# Editing a nanobody against the opy1 PH domain

The target is the PH domain of the pleckstrin homology domain protein opy1 from Schizosaccharomyces pombe.

Target sequence: RVLKSGWLIKKGHATSTKKQLWAVLRRDQLSFYKDEKEYKTKFIFPTQDISAVAYYKEKSPKTFFLYLNEKIIRLIATSNEDAEEWVHVLRSTTG

Starting nanobody, numbered sequentially along the chain: QVQLVESGGGLVQAGDSLRLSCAASGRTSSNANMGWFRQALGKEREFVAVISLSSGNTYYTDSVKGRFTISRDNAKNTVYLQMNSLKPEDTAVYYCARLDFEPKPFAVFDELYLYWGQGTQVTVSS

Predicted structure:
Amino acid sequence: RVLKSGWLIKKGHATSTKKQLWAVLRRDQLSFYKDEKEYKTKFIFPTQDISAVAYYKEKSPKTFFLYLNEKIIRLIATSNEDAEEWVHVLRSTTG
Amino acid sequence: QVQLVESGGGLVQAGDSLRLSCAASGRTSSNANMGWFRQALGKEREFVAVISLSSGNTYYTDSVKGRFTISRDNAKNTVYLQMNSLKPEDTAVYYCARLDFEPKPFAVFDELYLYWGQGTQVTVSS
């Protein structure tokens, strides 16, 4: 069962590294695909590996952060509302 | 509640070394990460290096690995960035930043840092 899906930009800490990915959240995993057809998985994370979801809407209202075991991932949603929905559903799934 | 003051910037030639300092004042503790970011003219601010004040563990962006070293002196509430083998592309304003907790993976994004210095200019001529 898909809890939420949509386009997210994964932006690394070097400013030239951006990837637009189709993200799909299920209860047990968060998957990133090349496109919405979901044939080619680029990244996949168990939701139990997400220890925190950080969101600083006053500073960056489309951007949120996932704290994983070995790294922090910066994700940019298509709108402020989409970012808020992602943060809400991720916190509900991983909390 | 924490103030950060950078120093040590200047004009140097390619291949030279330079050491930046960041002195923290106010309510400080060793349960913190401190790091360096830099911003070249016309570019976004980018991560350079970070150190955990409690453990001394460090992390560097790839372009400075082997050339830059971040270190700390907790007794002086100061962190340093030793910059060796400087290149013209290292030219930027260097900012010190502080986060009053220590996330397990290092915080490499500037949005995660609460306190910032005013920056110090480093210019590397060819």

Every structure and binding outcome here is a computer prediction, not a measurement.

## 1. F109L

The starting nanobody is our first template. Its Phe109, in the CDR3 loop, nestles against the target's Gly12, His13, Phe65, Ile72 and Arg74. Would you keep F109L or drop it?

Drop it; predicted binding suffers badly, and the complex cannot be reliably placed. Leucine is hydrophobic too, but probably lacks the broad, flat face needed to span this patch.

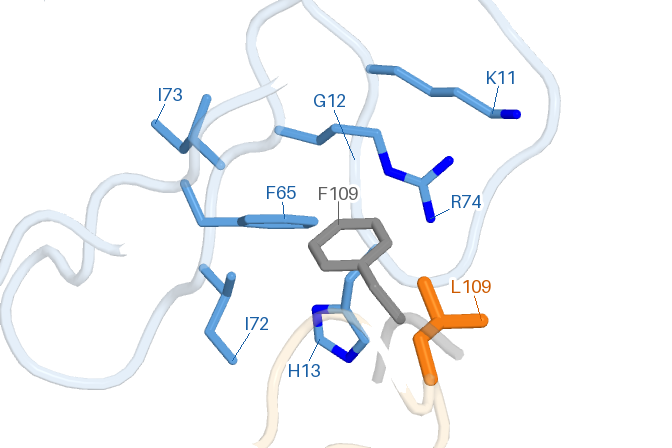
F109L near target Gly12, His13, Phe65, Ile72 and Arg74, with the old side chain gray, the new one orange and target residues blue. In every panel, a dashed line is a polar contact in that particular model; only those that persist from model to model count as bonds in the text.

## 2. V108L+D110R

In CDR3, Val108 rests on the target's His13, while Asp110 grazes its Lys59 and Arg74. Where does V108L+D110R stand relative to the template?

Behind it in predicted binding, with no dependable pose. Arginine may be repelled by those two positive neighbors, though the leucine could also be responsible.

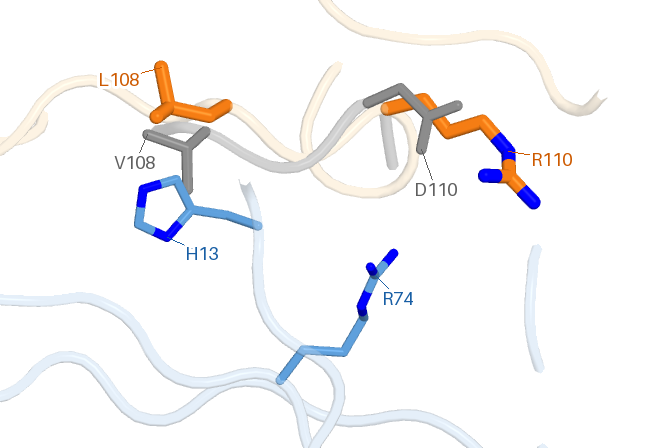
V108L+D110R with target His13 and Arg74.

## 3. V108F

V108F alone puts an aromatic ring in place of the valine touching target His13. Is this an improvement or a regression?

A predicted regression. The pose is uncertain, so contacts offer no explanation, but extra hydrophobic bulk alone seems not to help.

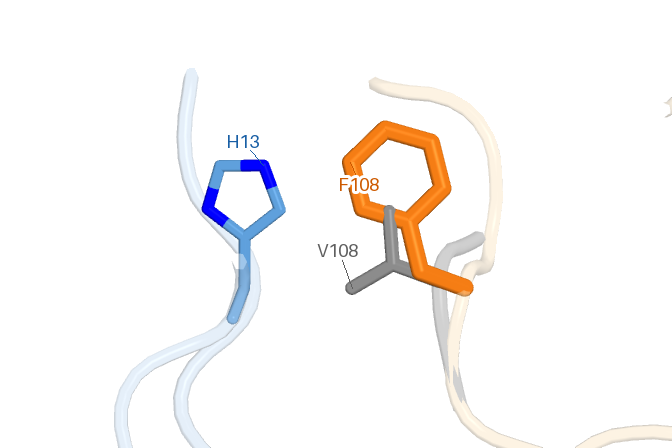
V108F beside target His13.

## 4. D110L

D110L removes the binder's negative charge at the fringe of target Lys59 and Arg74. Should we expect a gain in binding?

No, it is predicted to lose binding, and no trustworthy pose emerges. A greasy side chain may be ill-suited to these charged surroundings.

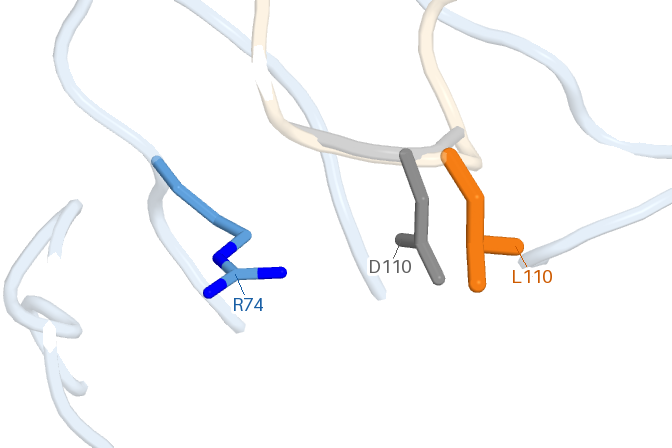
D110L beside target Arg74.

## 5. L112M+L114D

Leu112 in CDR3 lies against the target's Tyr56, Phe65 and Ile72, while nearby Leu114 has no lasting target contact. Would L112M+L114D be a stronger or a weaker candidate?

Stronger, the prediction suggests, and it becomes the template. Asp114 forms a salt bridge with target Lys59, while Met112 retains only Ile72. The binder's Pro103 also loses target Tyr67, and its Pro105 loses Lys71 and Ile72. The new charge pair may outweigh the lost packing, but neither edit is tested alone.

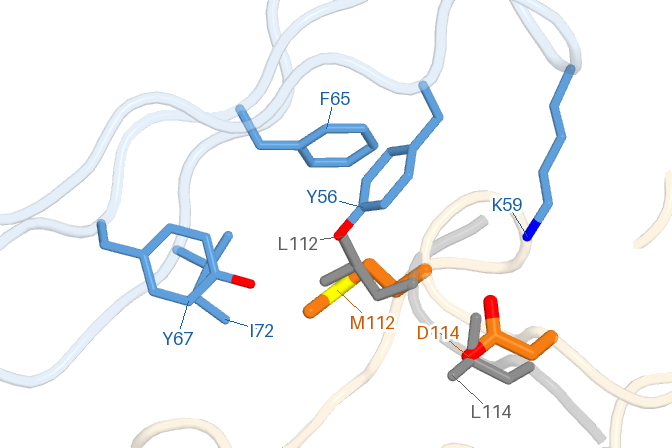
L112M+L114D with target Tyr56, Lys59, Phe65, Tyr67 and Ile72.

## 6. F109I

The binder's Phe109 still spans target Gly12, His13, Phe65, Ile72 and Arg74. F109I offers a side chain that branches close to the backbone. Keep it or drop it?

Drop it; modelled binding falls sharply, leaving no credible pose. Like leucine, isoleucine probably cannot cover the surface that the ring does.

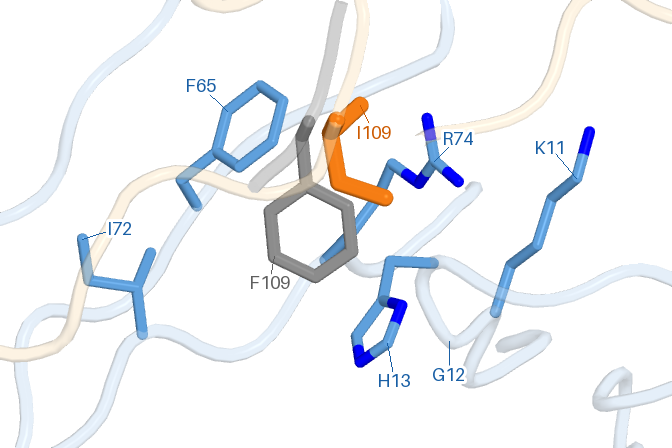
F109I laid onto the earlier design's pose, near target Gly12, His13, Phe65, Ile72 and Arg74.

## 7. Y59W+P103L

The binder's Tyr59, in CDR2, touches and hydrogen-bonds to target His13, and Pro103 in CDR3 leans on target Ile72. Where would you place Y59W+P103L against the template?

Far behind in predicted binding, with its position unresolved. Tryptophan lacks tyrosine's hydroxyl, and leucine may crowd the site or reshape the loop; either could be costly.

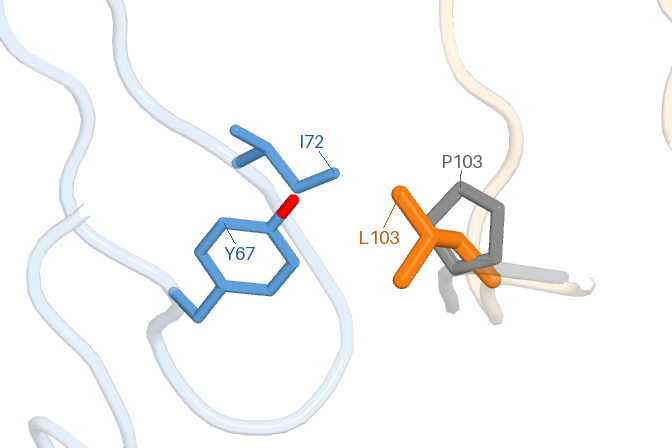
P103L laid onto the earlier design's pose, with target Tyr67 and Ile72.

## 8. V108Y

The binder's Val108 still touches only target His13. Is V108Y an improvement or a regression?

A predicted improvement, and our new template. Tyr108 contacts both His13 and Ile72 and hydrogen-bonds to the Ile72 backbone, while the binder's Pro105 regains target Lys71 and Ile72. Since phenylalanine fared worse here, the hydroxyl plausibly anchors the ring, although that comparison involves an earlier template.

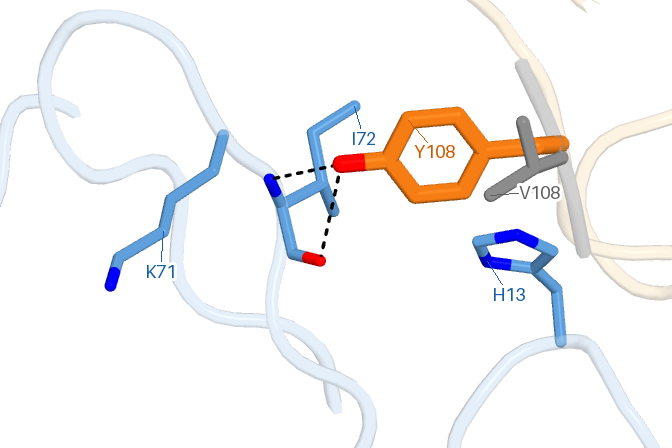
V108Y with target His13, Lys71 and Ile72.

## 9. P103Q+F109V

The binder's Pro103 now only brushes target Tyr67 and Ile72, while Phe109 holds its patch between His13 and Phe65. Does P103Q+F109V gain binding?

No, it is predicted to lose a great deal, and the pose becomes unreliable. Losing the ring would fit the earlier results at 109, but glutamine's share is unknown.

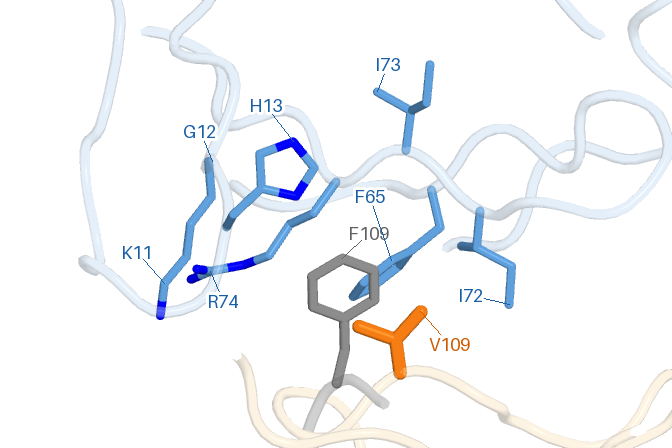
F109V near target Gly12, His13, Phe65, Ile72 and Arg74.

## 10. M112Y

In this template, the binder's Met112 sits against target Tyr56 and Ile72. Would M112Y make a stronger or a weaker candidate?

Much weaker, by prediction, with no settled pose. A rigid ring with a polar tip may not fit a space that accepts methionine or leucine.

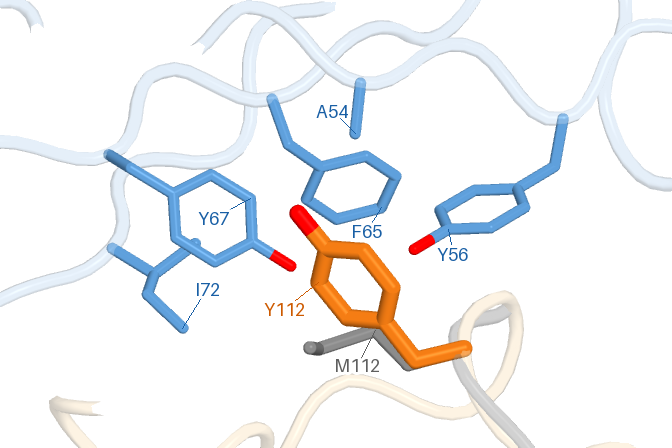
M112Y laid onto the earlier design's pose, with target Tyr56, Phe65, Tyr67 and Ile72.

## 11. P103S

P103S replaces the binder proline that skims target Tyr67 and Ile72 with a small polar residue. Would you keep it?

Keep it; predicted binding improves, making this the template. Ser103 hydrogen-bonds to Tyr67, and the binder's Met112 adds contacts with target Phe65 and Tyr67. The binder's Tyr59 stops nestling against target His13, and the salt bridge from Asp114 to target Lys59 disappears. Serine probably supplies a polar partner while letting the loop settle differently.

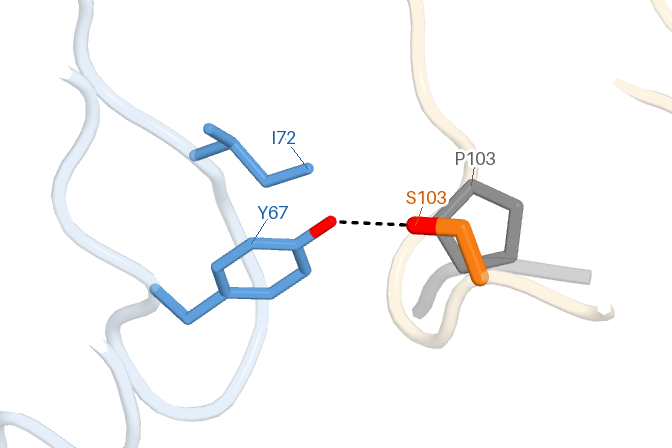
P103S with target Tyr67 and Ile72.

## 12. S103V+E111K

The binder's Ser103 hydrogen-bonds to target Tyr67. Glu111, also in CDR3, forms a salt bridge with target Arg74, touches Phe65 and makes a backbone hydrogen bond to Lys59. Where does S103V+E111K stand?

Far behind the template in computed binding, without a convincing pose. Valine has no hydroxyl, and lysine brings positive charge toward Arg74. Both are plausible costs that this design cannot separate.

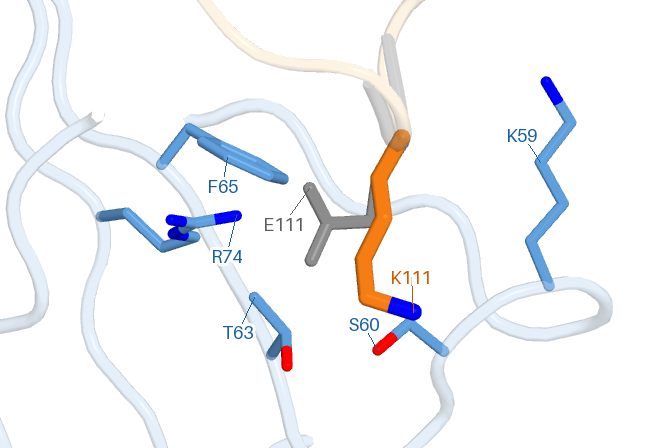
E111K laid onto the earlier design's pose, with target Lys59, Phe65 and Arg74.

## 13. Y108T+E111W

The binder's Tyr108 bridges target His13 and Ile72, while Glu111 engages Lys59, Phe65 and Arg74. Is Y108T+E111W an improvement or a regression?

A large predicted regression, with the binding arrangement left uncertain. Threonine is probably too short to stand in for tyrosine, and tryptophan cannot form the salt bridge to Arg74. Either could explain it.

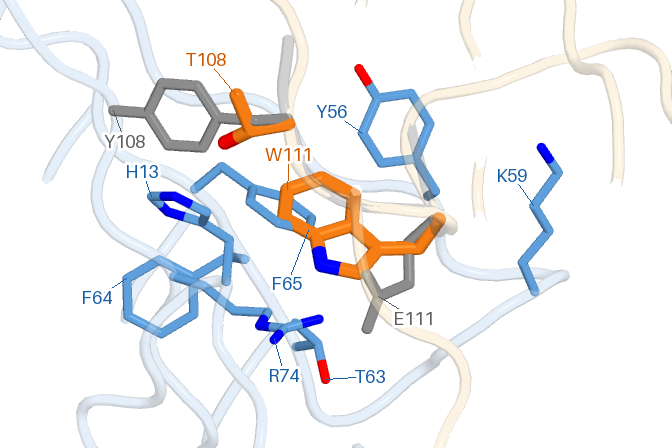
Y108T+E111W laid onto the earlier design's pose, with target His13, Lys59, Phe65 and Arg74.

## 14. Y108F+F109I

Both binder rings touch target His13 and Ile72; Tyr108 also bonds to the Ile72 backbone, and Phe109 reaches Gly12, Phe65 and Arg74. Should Y108F+F109I count as a gain in binding?

No, the predicted loss is severe, and no pose can be trusted. F109I was already damaging alone, so this says little about the hydroxyl at 108.

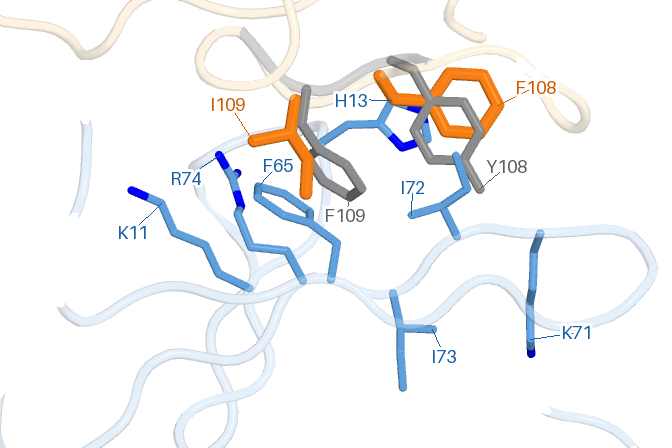
Y108F+F109I laid onto the earlier design's pose, with target His13, Phe65, Ile72 and Arg74.

## 15. D100E+D110N

Asp100 in CDR3 has no regular contact with the target, whereas Asp110 now forms a salt bridge with target Arg74. Is D100E+D110N a stronger or a weaker candidate?

Stronger, the model suggests, so it becomes the template. Glu100 still makes no persistent contact, and Asn110 only skirts target Lys59 and Arg74. These contacts do not explain the gain, and neither edit can be credited alone. A negative charge at 110 does appear dispensable here.

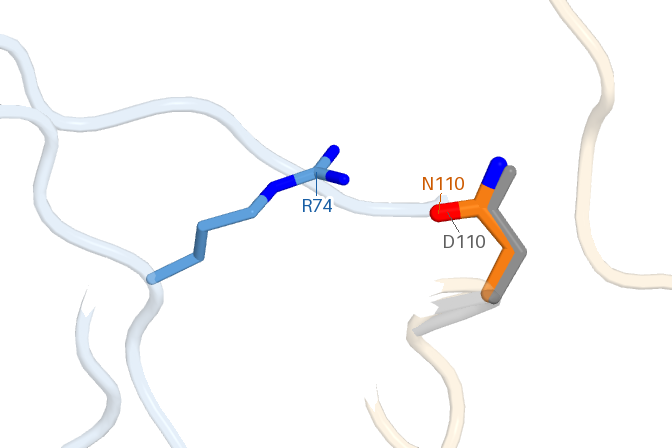
D110N beside target Arg74.

## 16. F109S+M112L

The binder's Phe109 covers its usual patch, sharing target Phe65 and Ile72 with Met112, which also reaches Tyr56 and Tyr67. Would you keep or drop F109S+M112L?

Drop it; predicted binding falls steeply, and the pose is in doubt. Leucine at 112 was compatible with the starting interface, so losing the ring at 109 is the likelier cause, though the edits are not separated.

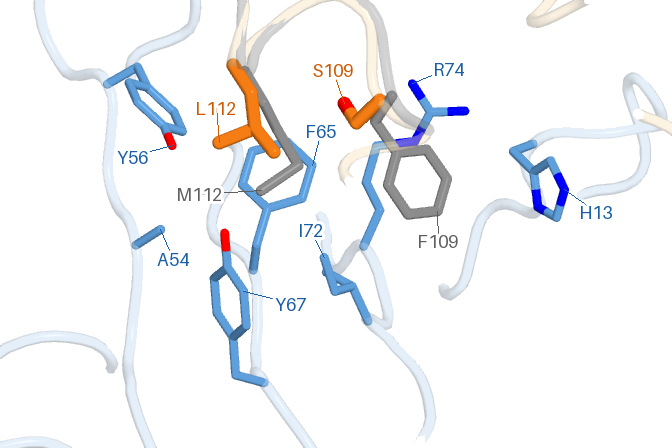
F109S+M112L laid onto the earlier design's pose, with target His13, Tyr56, Phe65, Tyr67, Ile72 and Arg74.

## 17. S103R+Y108F

The binder's Ser103 hydrogen-bonds to target Tyr67, while Tyr108 lies against His13 and Ile72 and bonds to the latter's backbone. Where does S103R+Y108F stand against the template?

Far behind in predicted binding, with no reliable placement. Both hydroxyls are gone and arginine is much larger than serine, so lost hydrogen bonds or crowding could be responsible.

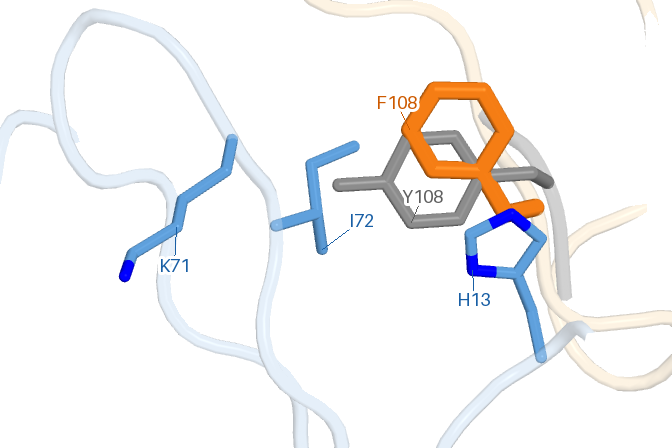
Y108F laid onto the earlier design's pose, with target His13, Lys71 and Ile72.

## What this target wants from a binder

Design 15 is the best overall, carrying D100E+P103S+V108Y+D110N+L112M+L114D. It is predicted to bind far better than the starting nanobody, and its interface is modelled with confidence.

Final sequence: QVQLVESGGGLVQAGDSLRLSCAASGRTSSNANMGWFRQALGKEREFVAVISLSSGNTYYTDSVKGRFTISRDNAKNTVYLQMNSLKPEDTAVYYCARLEFESKPFAYFNEMYDYWGQGTQVTVSS

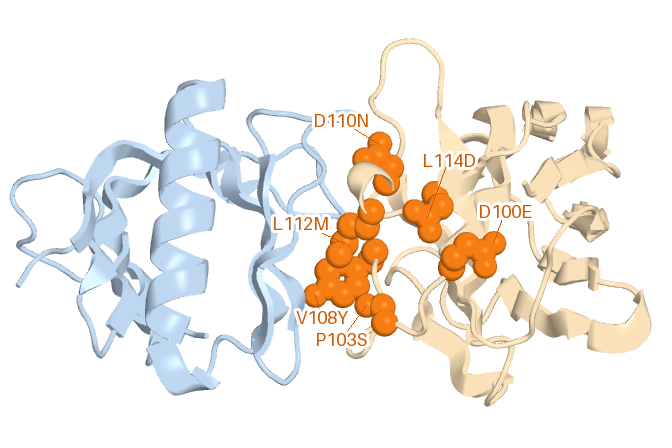
The whole final complex, with the target pale blue, the binder pale orange and side chains that differ from the start as orange spheres.

The predictions favor a CDR3 that covers the target's His13, Phe65 and Ile72 with two aromatic residues. Phenylalanine at 109 is the clearest preference, since every design replacing it fares far worse. Tyrosine at 108 adds a hydrogen bond to the Ile72 backbone. Around this core, they favor flexible, hydrophobic methionine at 112, small polar serine at 103 facing target Tyr67, and acidic glutamate at 111 paired with target Arg74, although 111 is only ever changed alongside another position.

Other binder residues complete the predicted interface. Pro105 lies against target Tyr67 and Glu70 through Ile72, and Tyr113 makes a backbone hydrogen bond to target Lys59. In the framework, Glu44 pairs with target Lys11 and Phe47 rests on His13. None of these binder residues is varied, so their importance is untested.

The predictions argue against smaller, nonaromatic residues at 109, phenylalanine at 108, leucine at 110 and tyrosine at 112. On weaker evidence from paired edits, they also discourage larger side chains at 103 and positive charge at 110 or 111, close to the target's Lys59 and Arg74.